Engineer: Which surface does this minibinder cover? The target is a Bacteroidota protein with an Activator of Hsp90 ATPase homologue 1/2-like C-terminal domain.

Target sequence: MESKIFVQAQMLIRKPIHEVFEAFINPEITTNFWFTKSTGKLEEGKTIVWEWEMYNAKSEVKTLQIIPDQLIRTEWGLFSNNVDYEFKEMEKGTLVIIKSYGYSEKGDELLSVINDNTGGFTTVLDGCKAYLEHGINLRLIEDKFPQK

Starting binder: SVLDVPPEDEPRLRRHLDRLRRAFYEVEKSVSDDASDEEIAAVWRRALGGFPWGDALARKAVELITEYYAAPALAGSALRIRAARVLRRLHEEQ

Modelled complex:
């Protein structure tokens, strides 16, 4: 239940594992496909703030564990759910797997969160692939929920 | 978790956050994706009947949760982002 993984998104990114891993650690890279501002790099034991300026949105992220080129384990936001980033070396590049769990929501609320976050993390991985492989910021996050 | 409030205030802040989270669900269930901001505002006012807008800690909870639910990787829907924006405007009107 609480320990069961509820969200999983994954993508093969055709780049070496260290480069892909660093893209999620170093906000100088991550801001090209995901959040727009960060108070720092992800570091074990450190809490940082990500900001999506176009939505006036912020989330606190605490990094619980880092295993270089393998795992980033985090605790996210006001309700303390977990988000893990796993990196696996593949013949054609790096498989990134994002797993989110530990949601306190139940019933229909949990279903809604699972649906929303699965789409959201998939969009992040698509943007990451475009940026790392082709040097293109597709603005996927900004364009996902355009405001009138 | 860094709520940036004195430890003695955290339990009450969390109760406000839990109430607001449930109200977000009620709003999302009650309106269509093409609802106007006015329709969303009307549902917010009903969902938060008796909400203590004069309480500084309740107001901080609104600020925190609207920033949180507007995060696209977690929110995942235009309605939730709009609902957060409308709530923020109602908060500013208080």
């Amino acid at each position: 239940m609480e320990s069961k993984i509820f969200v999983q998104a994954q993508m093969l990114i055709r780049k070496p594992i260290h480069e892909v891993f660093e893209a999620f650690i170093n906000p100088e890279i991550t801001t090209n496909f995901w959040f727009t501002k960060s108070t720092g790099k992800l570091e074990e034991g450190k809490t940082i703030v990500w900001e999506w300026e176009m939505y006036n949105a912020k989330s606190e992220v605490k990094t619980l564990q880092i295993i270089p080129d393998q795992l980033i384990r985090t605790e996210w936001g006001l309700f303390s759910n977990n988000v893990d980033y796993e990196f696996k070396e593949m013949e054609k590049g790096t498989l990134v797997i994002i797993k989110s769990y530990g949601y306190s929501e139940k019933g229909d609320e949990l279903l809604s969160v699972i649906n929303d976050n699965t789409g959201g993390f998939t969009t992040v991985l698509d943007g990451c692939k475009a940026y790392l492989e082709h040097g293109i910021n597709l603005r996927l996050i900004e364009d996902k929920f355009p405001q009138k | 978790s860094v709520l940036d409030v004195p430890p003695e205030d955290e339990p009450r802040l969390r109760r406000h956050l839990d109430r607001l989270r449930r109200a977000f669900y009620e709003v999302e269930k009650s309106v269509s994706d093409d609802a106007s901001d006015e329709e969303i505002a009307a549902v917010w006012r009903r969902a938060l009947g008796g909400f203590p807008w004069g309480d500084a800690l309740a107001r901080k909870a609104v600020e925190l949760i609207t920033e949180y639910y507007a995060a696209p990787a977690l929110a995942g829907s235009a309605l939730r982002i709009r609902a957060a924006r409308v709530l923020r405007r109602l908060h500013e009107e208080q």

Analyst: It covers a stretch of strands, helices and loops that mixes aromatic side chains with charged ones. Every structure and binding outcome here is computed, not measured.

Engineer: Do lysine in place of the binder's Val2, valine in place of Arg21 and valine in place of Ser77 improve complementarity?

Analyst: No, predicted binding worsens sharply. In the first helix, Arg21 hydrogen-bonds to target Ser104 and forms a salt bridge with Glu105; valine keeps only its contact with Phe79. Lys2 loses the backbone hydrogen bond to target Glu60, Val77 makes only glancing contact, and the binder shifts. No single edit can be blamed.

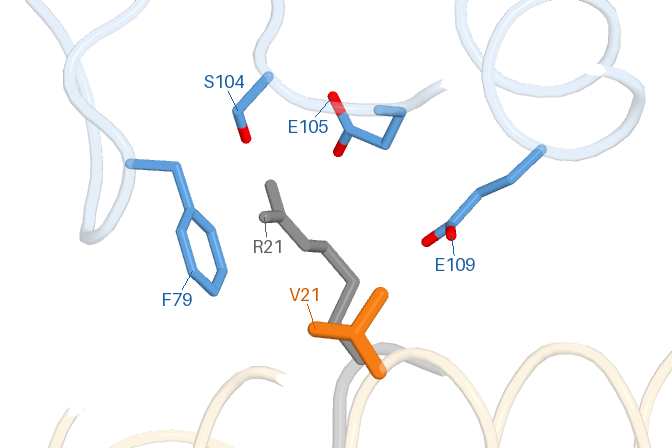
Valine in place of Arg21 near Phe79, Ser104 and Glu105, with the old side chain gray, the new one orange and target residues blue. Throughout, dashed lines are the polar contacts of just the one model drawn; the text follows the consensus of the predictions, so the two can differ.

Engineer: Characterise the outcome of phenylalanine in place of Arg21, serine in place of Ala73 and methionine in place of Ser77.

Analyst: Impaired binding is predicted. Phe21 lies against target Phe79 and Glu105 but cannot make arginine's polar bonds. In the binder's loop, Ser73 trades contact with target Trp34 for a backbone hydrogen bond to Asn117, and Met77 reaches Phe145. The gains apparently fall short of the losses.

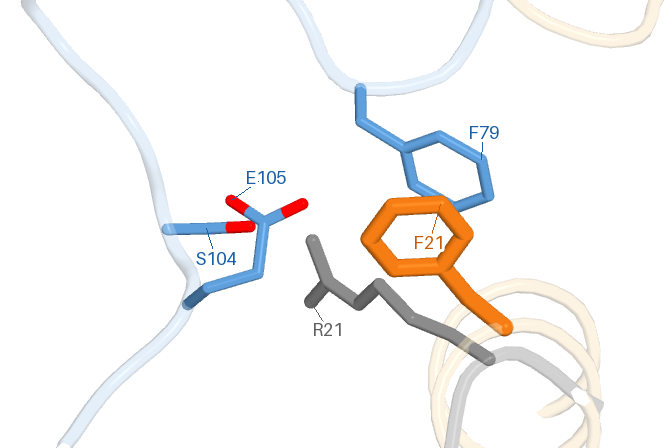
Phenylalanine in place of Arg21, with target Phe79, Ser104 and Glu105.

Engineer: Would phenylalanine in place of Leu17, leucine in place of Arg21 and isoleucine in place of Leu74 make predicted binding weaker or stronger?

Analyst: Weaker, most likely. Phe17 keeps leucine's contact with target Phe79, but Leu21 has no lasting partner. The binder shifts, and position 74 moves from target Trp76 to Trp52 and Tyr55.

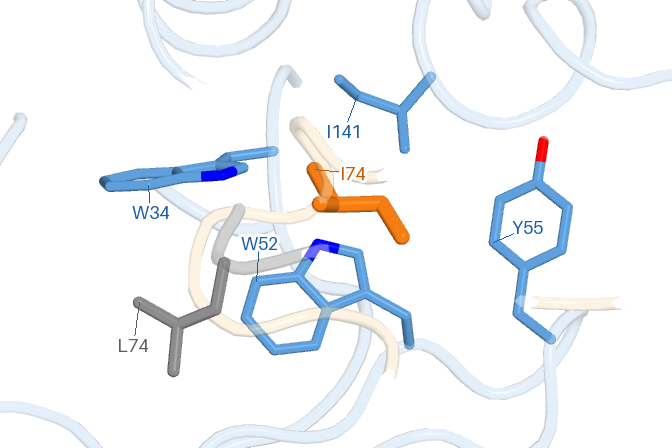
Isoleucine in place of Leu74, with the old binder laid onto the new pose, near target Trp34, Trp52 and Tyr55.

Engineer: Is glutamine in place of Leu74 an improvement or a regression?

Analyst: Neither; it is predicted to perform on par. Glutamine rests against target Trp76 as leucine does, so this contact seems not to require a fully nonpolar side chain. The starting binder remains the best design so far.

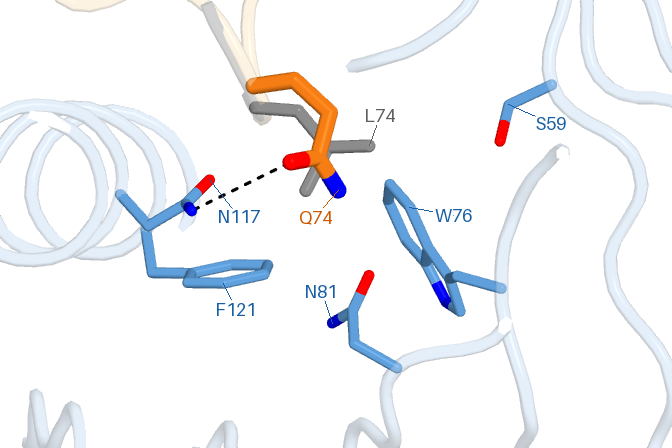
Glutamine in place of Leu74, with target Trp76, Asn117 and Phe121.

Engineer: If I drop the variant with asparagine in place of Arg14, phenylalanine in place of Tyr25 and asparagine in place of Ala75, do I miss a better predicted binder?

Analyst: No, it is expected to bind about the same. Position 14 loses a faint touch on target Leu78, and Phe25 keeps Glu109 but leaves Asp108. Asn75 meets target Asp116 and Gly119 and hydrogen-bonds to Lys144, without net benefit.

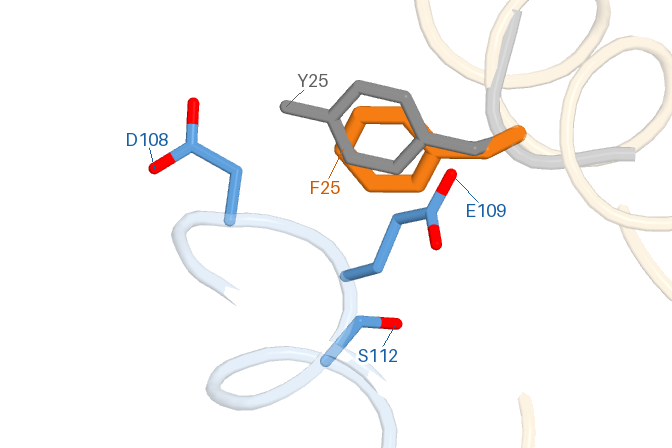
Phenylalanine in place of Tyr25, with target Asp108, Glu109 and Ser112.

Engineer: Say whether phenylalanine in place of Arg21, tryptophan in place of Glu67 and histidine in place of Arg88 raise modelled binding.

Analyst: They don't; predicted binding falls steeply. Position 21 again loses its polar bonds. Trp67, in the third helix, still touches target Lys58, but their backbone hydrogen bond disappears. The shorter His88 loses arginine's hydrogen bond to the backbone of target Asn56. Several anchors vanish together, which may explain the size of the drop.

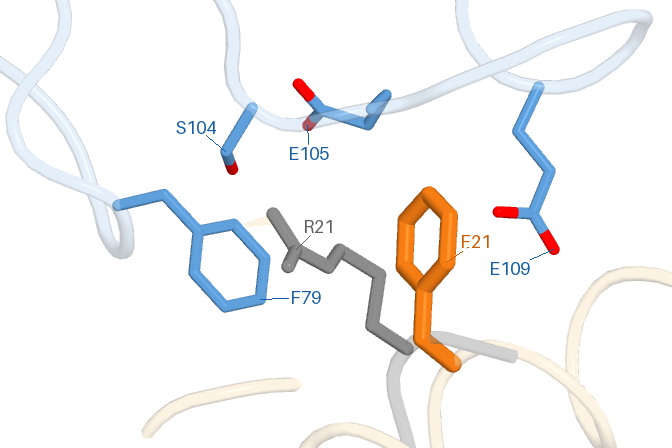
Phenylalanine in place of Arg21, with target Phe79, Ser104, Glu105 and Glu109.

Engineer: Do valine in place of Arg21, phenylalanine in place of Leu64 and arginine in place of Gly76 improve the fit?

Analyst: No, modelled binding worsens. Val21 retains only target Phe79, Phe64 loses leucine's contact with Leu78, and Arg76 merely grazes the surface. Every variant lacking Arg21 fares worse, suggesting that its reach and charge matter, though other edits always accompany its loss.

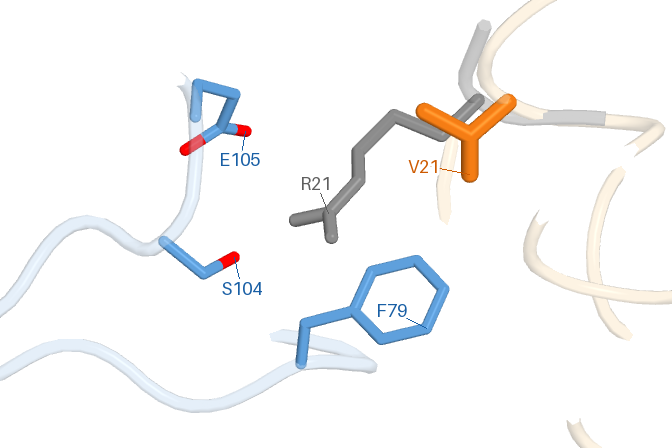
Valine in place of Arg21, with target Phe79, Ser104 and Glu105.

Engineer: How would you characterise glutamate in place of Tyr25?

Analyst: Essentially unchanged binding, by prediction. Tyrosine lies against target Asp108 and Glu109; glutamate keeps only Glu109, bringing like charges together. The contacts don't explain why that carries no clear cost.

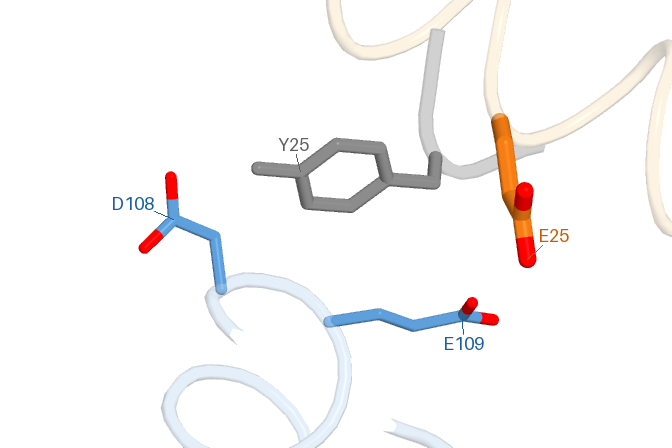
Glutamate in place of Tyr25, with target Asp108 and Glu109.

Engineer: Is computed binding weaker or stronger with leucine in place of Tyr68, valine in place of Pro72 and leucine in place of Gly76?

Analyst: Weaker, the predictions say. Pro72 nestles among target Trp52, Tyr55, Ile141 and Phe145, whereas valine meets Trp76 instead. Leu76 picks up target Tyr55 and Phe145, while Leu68 keeps Leu78, gains Lys58 and loses Gly77 and Phe79. Proline's rigidity may help seat the loop, but this variant cannot isolate that.

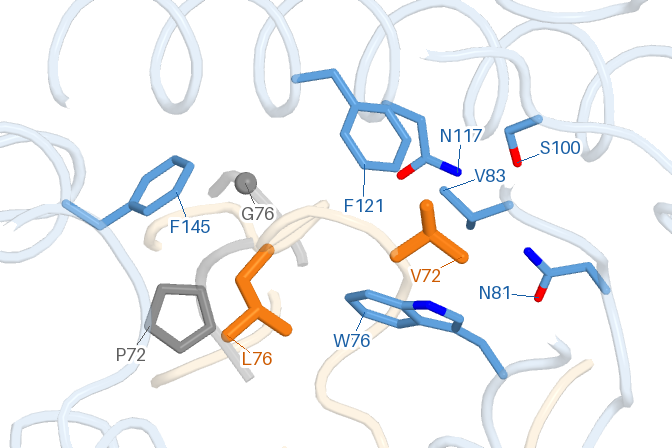
Valine in place of Pro72 and leucine in place of Gly76, with the old binder laid onto the new pose, near target Trp76, Phe121 and Phe145.

Engineer: Is lysine in place of Glu28 an improvement or a regression?

Analyst: A predicted improvement. Glutamate, in the first helix, hardly reaches target Ser112. Lysine hydrogen-bonds to it and forms a salt bridge with Asp116, so a long, positive side chain appears to suit this acidic helix. Binder Gly76 also gains a backbone hydrogen bond to target Asp116. This becomes the best design so far.

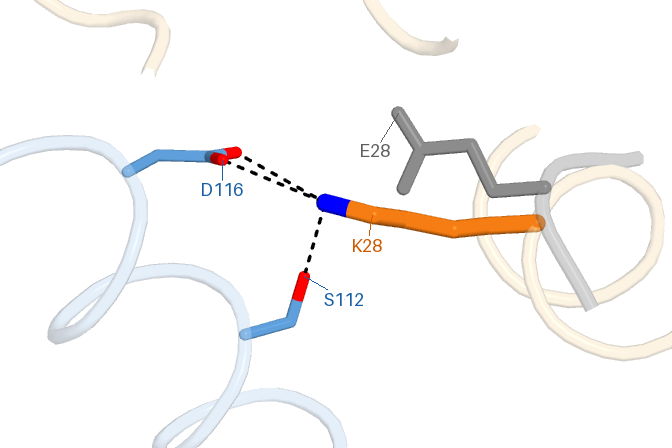
Lysine in place of Glu28, with target Ser112 and Asp116.

Engineer: On that background, would dropping threonine in place of Glu67, phenylalanine in place of Tyr69 and asparagine in place of Ala78 mean missing a better predicted binder?

Analyst: Yes, keep them; predicted binding improves. Thr67 preserves the backbone hydrogen bond to target Lys58, and Phe69 settles against Phe79, which tyrosine only brushes. Asn78, in the fourth helix, keeps alanine's contact with target Phe145 and adds a hydrogen bond to Gln147. Binder Tyr68 also moves from target Gly77 and Phe79 toward Lys58 and Ser59. The credit can't be divided, and all three edits join Lys28 in the best design so far.

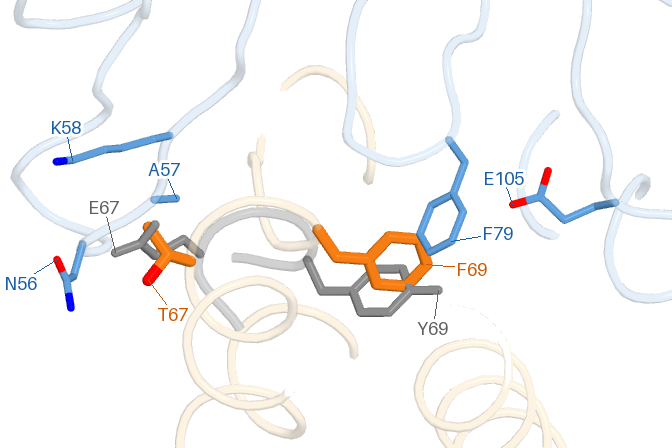
Threonine in place of Glu67 and phenylalanine in place of Tyr69, with target Lys58 and Phe79.

Engineer: Say whether glutamine in place of Arg82 raises expected binding.

Analyst: It doesn't; predicted binding is flat. Neither side chain at this fourth-helix position makes lasting contact with the target.

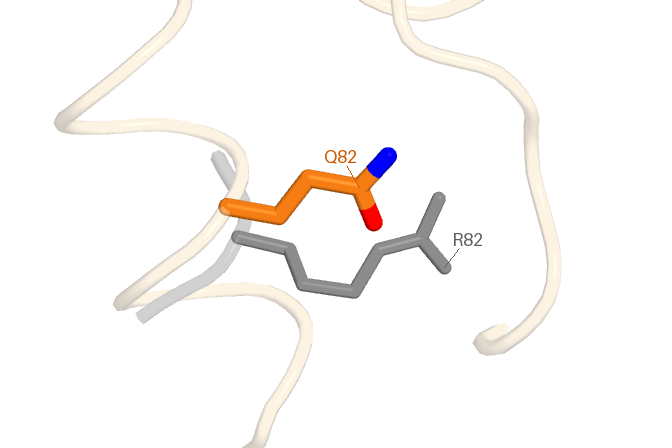
Glutamine in place of Arg82, with no target residue close enough to draw.

Engineer: Does glutamine in place of Leu74 improve complementarity in the current design?

Analyst: No, computed binding is about the same. Contact with target Trp76 persists, and the backbone hydrogen bond that Leu74 now makes to target Asn117 disappears without evident penalty. Leucine stays.

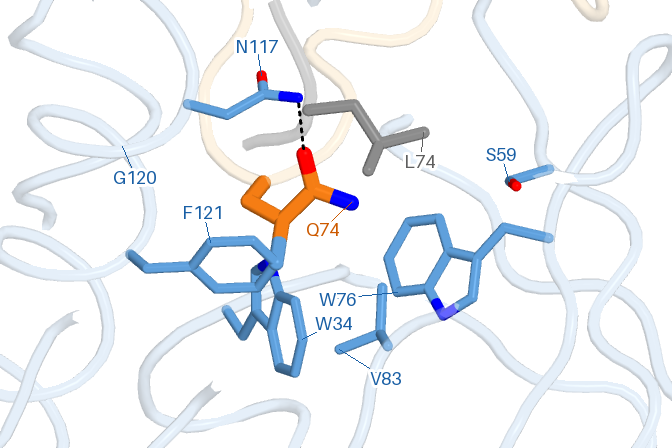
Glutamine in place of Leu74, with target Trp34, Trp76 and Asn117.

Engineer: Characterise tryptophan in place of Thr67, arginine in place of Tyr68 and leucine in place of Asn78.

Analyst: Severely impaired binding is predicted. Trp67 keeps the backbone bond to target Lys58 and adds contact with Asn56. Arg68 gives up target Ser59 but forms a salt bridge with Glu60, while binder Leu78 loses the hydrogen bond to target Gln147. The new contacts evidently don't compensate, perhaps for that bond or for tyrosine's ring.

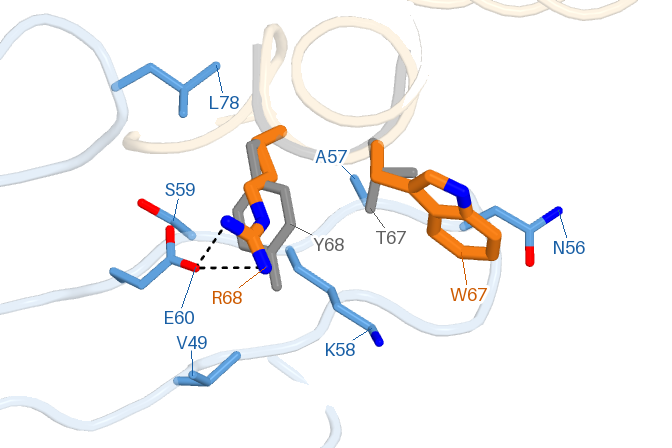
Arginine in place of Tyr68 and tryptophan in place of Thr67, with target Asn56, Lys58, Ser59 and Glu60.

Engineer: With leucine in place of Tyr68 alone, is predicted binding weaker or stronger than in the best design so far?

Analyst: It is predicted to be much weaker. Leucine touches the same target residues, Lys58, Ser59 and Leu78, so the contacts alone don't explain it. Tyrosine's broad, flat ring may cover this surface better, which would fit the declines in the other variants that replace it.

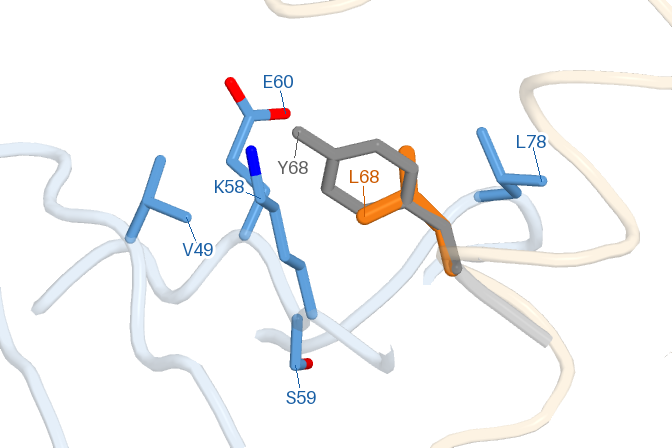
Leucine in place of Tyr68, with target Lys58, Ser59 and Leu78.

Engineer: Which design is best overall?

Analyst: The one with lysine in place of Glu28, threonine in place of Glu67, phenylalanine in place of Tyr69 and asparagine in place of Ala78. It is predicted to bind far better than the start, with a confidently modelled interface.

Final binder: SVLDVPPEDEPRLRRHLDRLRRAFYEVKKSVSDDASDEEIAAVWRRALGGFPWGDALARKAVELITTYFAAPALAGSNLRIRAARVLRRLHEEQ

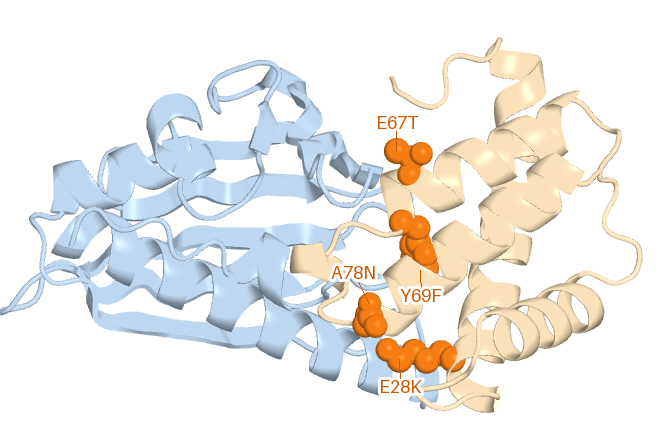
The final complex, with the target pale blue, the binder pale orange and side chains that differ from the start as orange spheres.

Engineer: What does this target want from a binder?

Analyst: The predictions favor long, positive side chains facing its acidic patches: Lys28 at target Ser112 and Asp116, and probably Arg21 at Ser104 and Glu105. They favor Tyr68 across target Lys58, Ser59 and Leu78. Single edits directly support Lys28 and Tyr68.

Combined edits suggest nonpolar Leu64 and Phe69 against target Leu78 and Phe79, Pro72 against Trp52 and Tyr55, a modest side chain at 67 with its backbone bonded to Lys58, and Asn78 as a hydrogen-bond partner for Gln147. Binder positions 25, 74 and 82 tolerate polar replacements.

The predictions argue against leucine or arginine at 68, hydrophobic residues at 21 and tryptophan at 67, though only leucine at 68 is seen in isolation.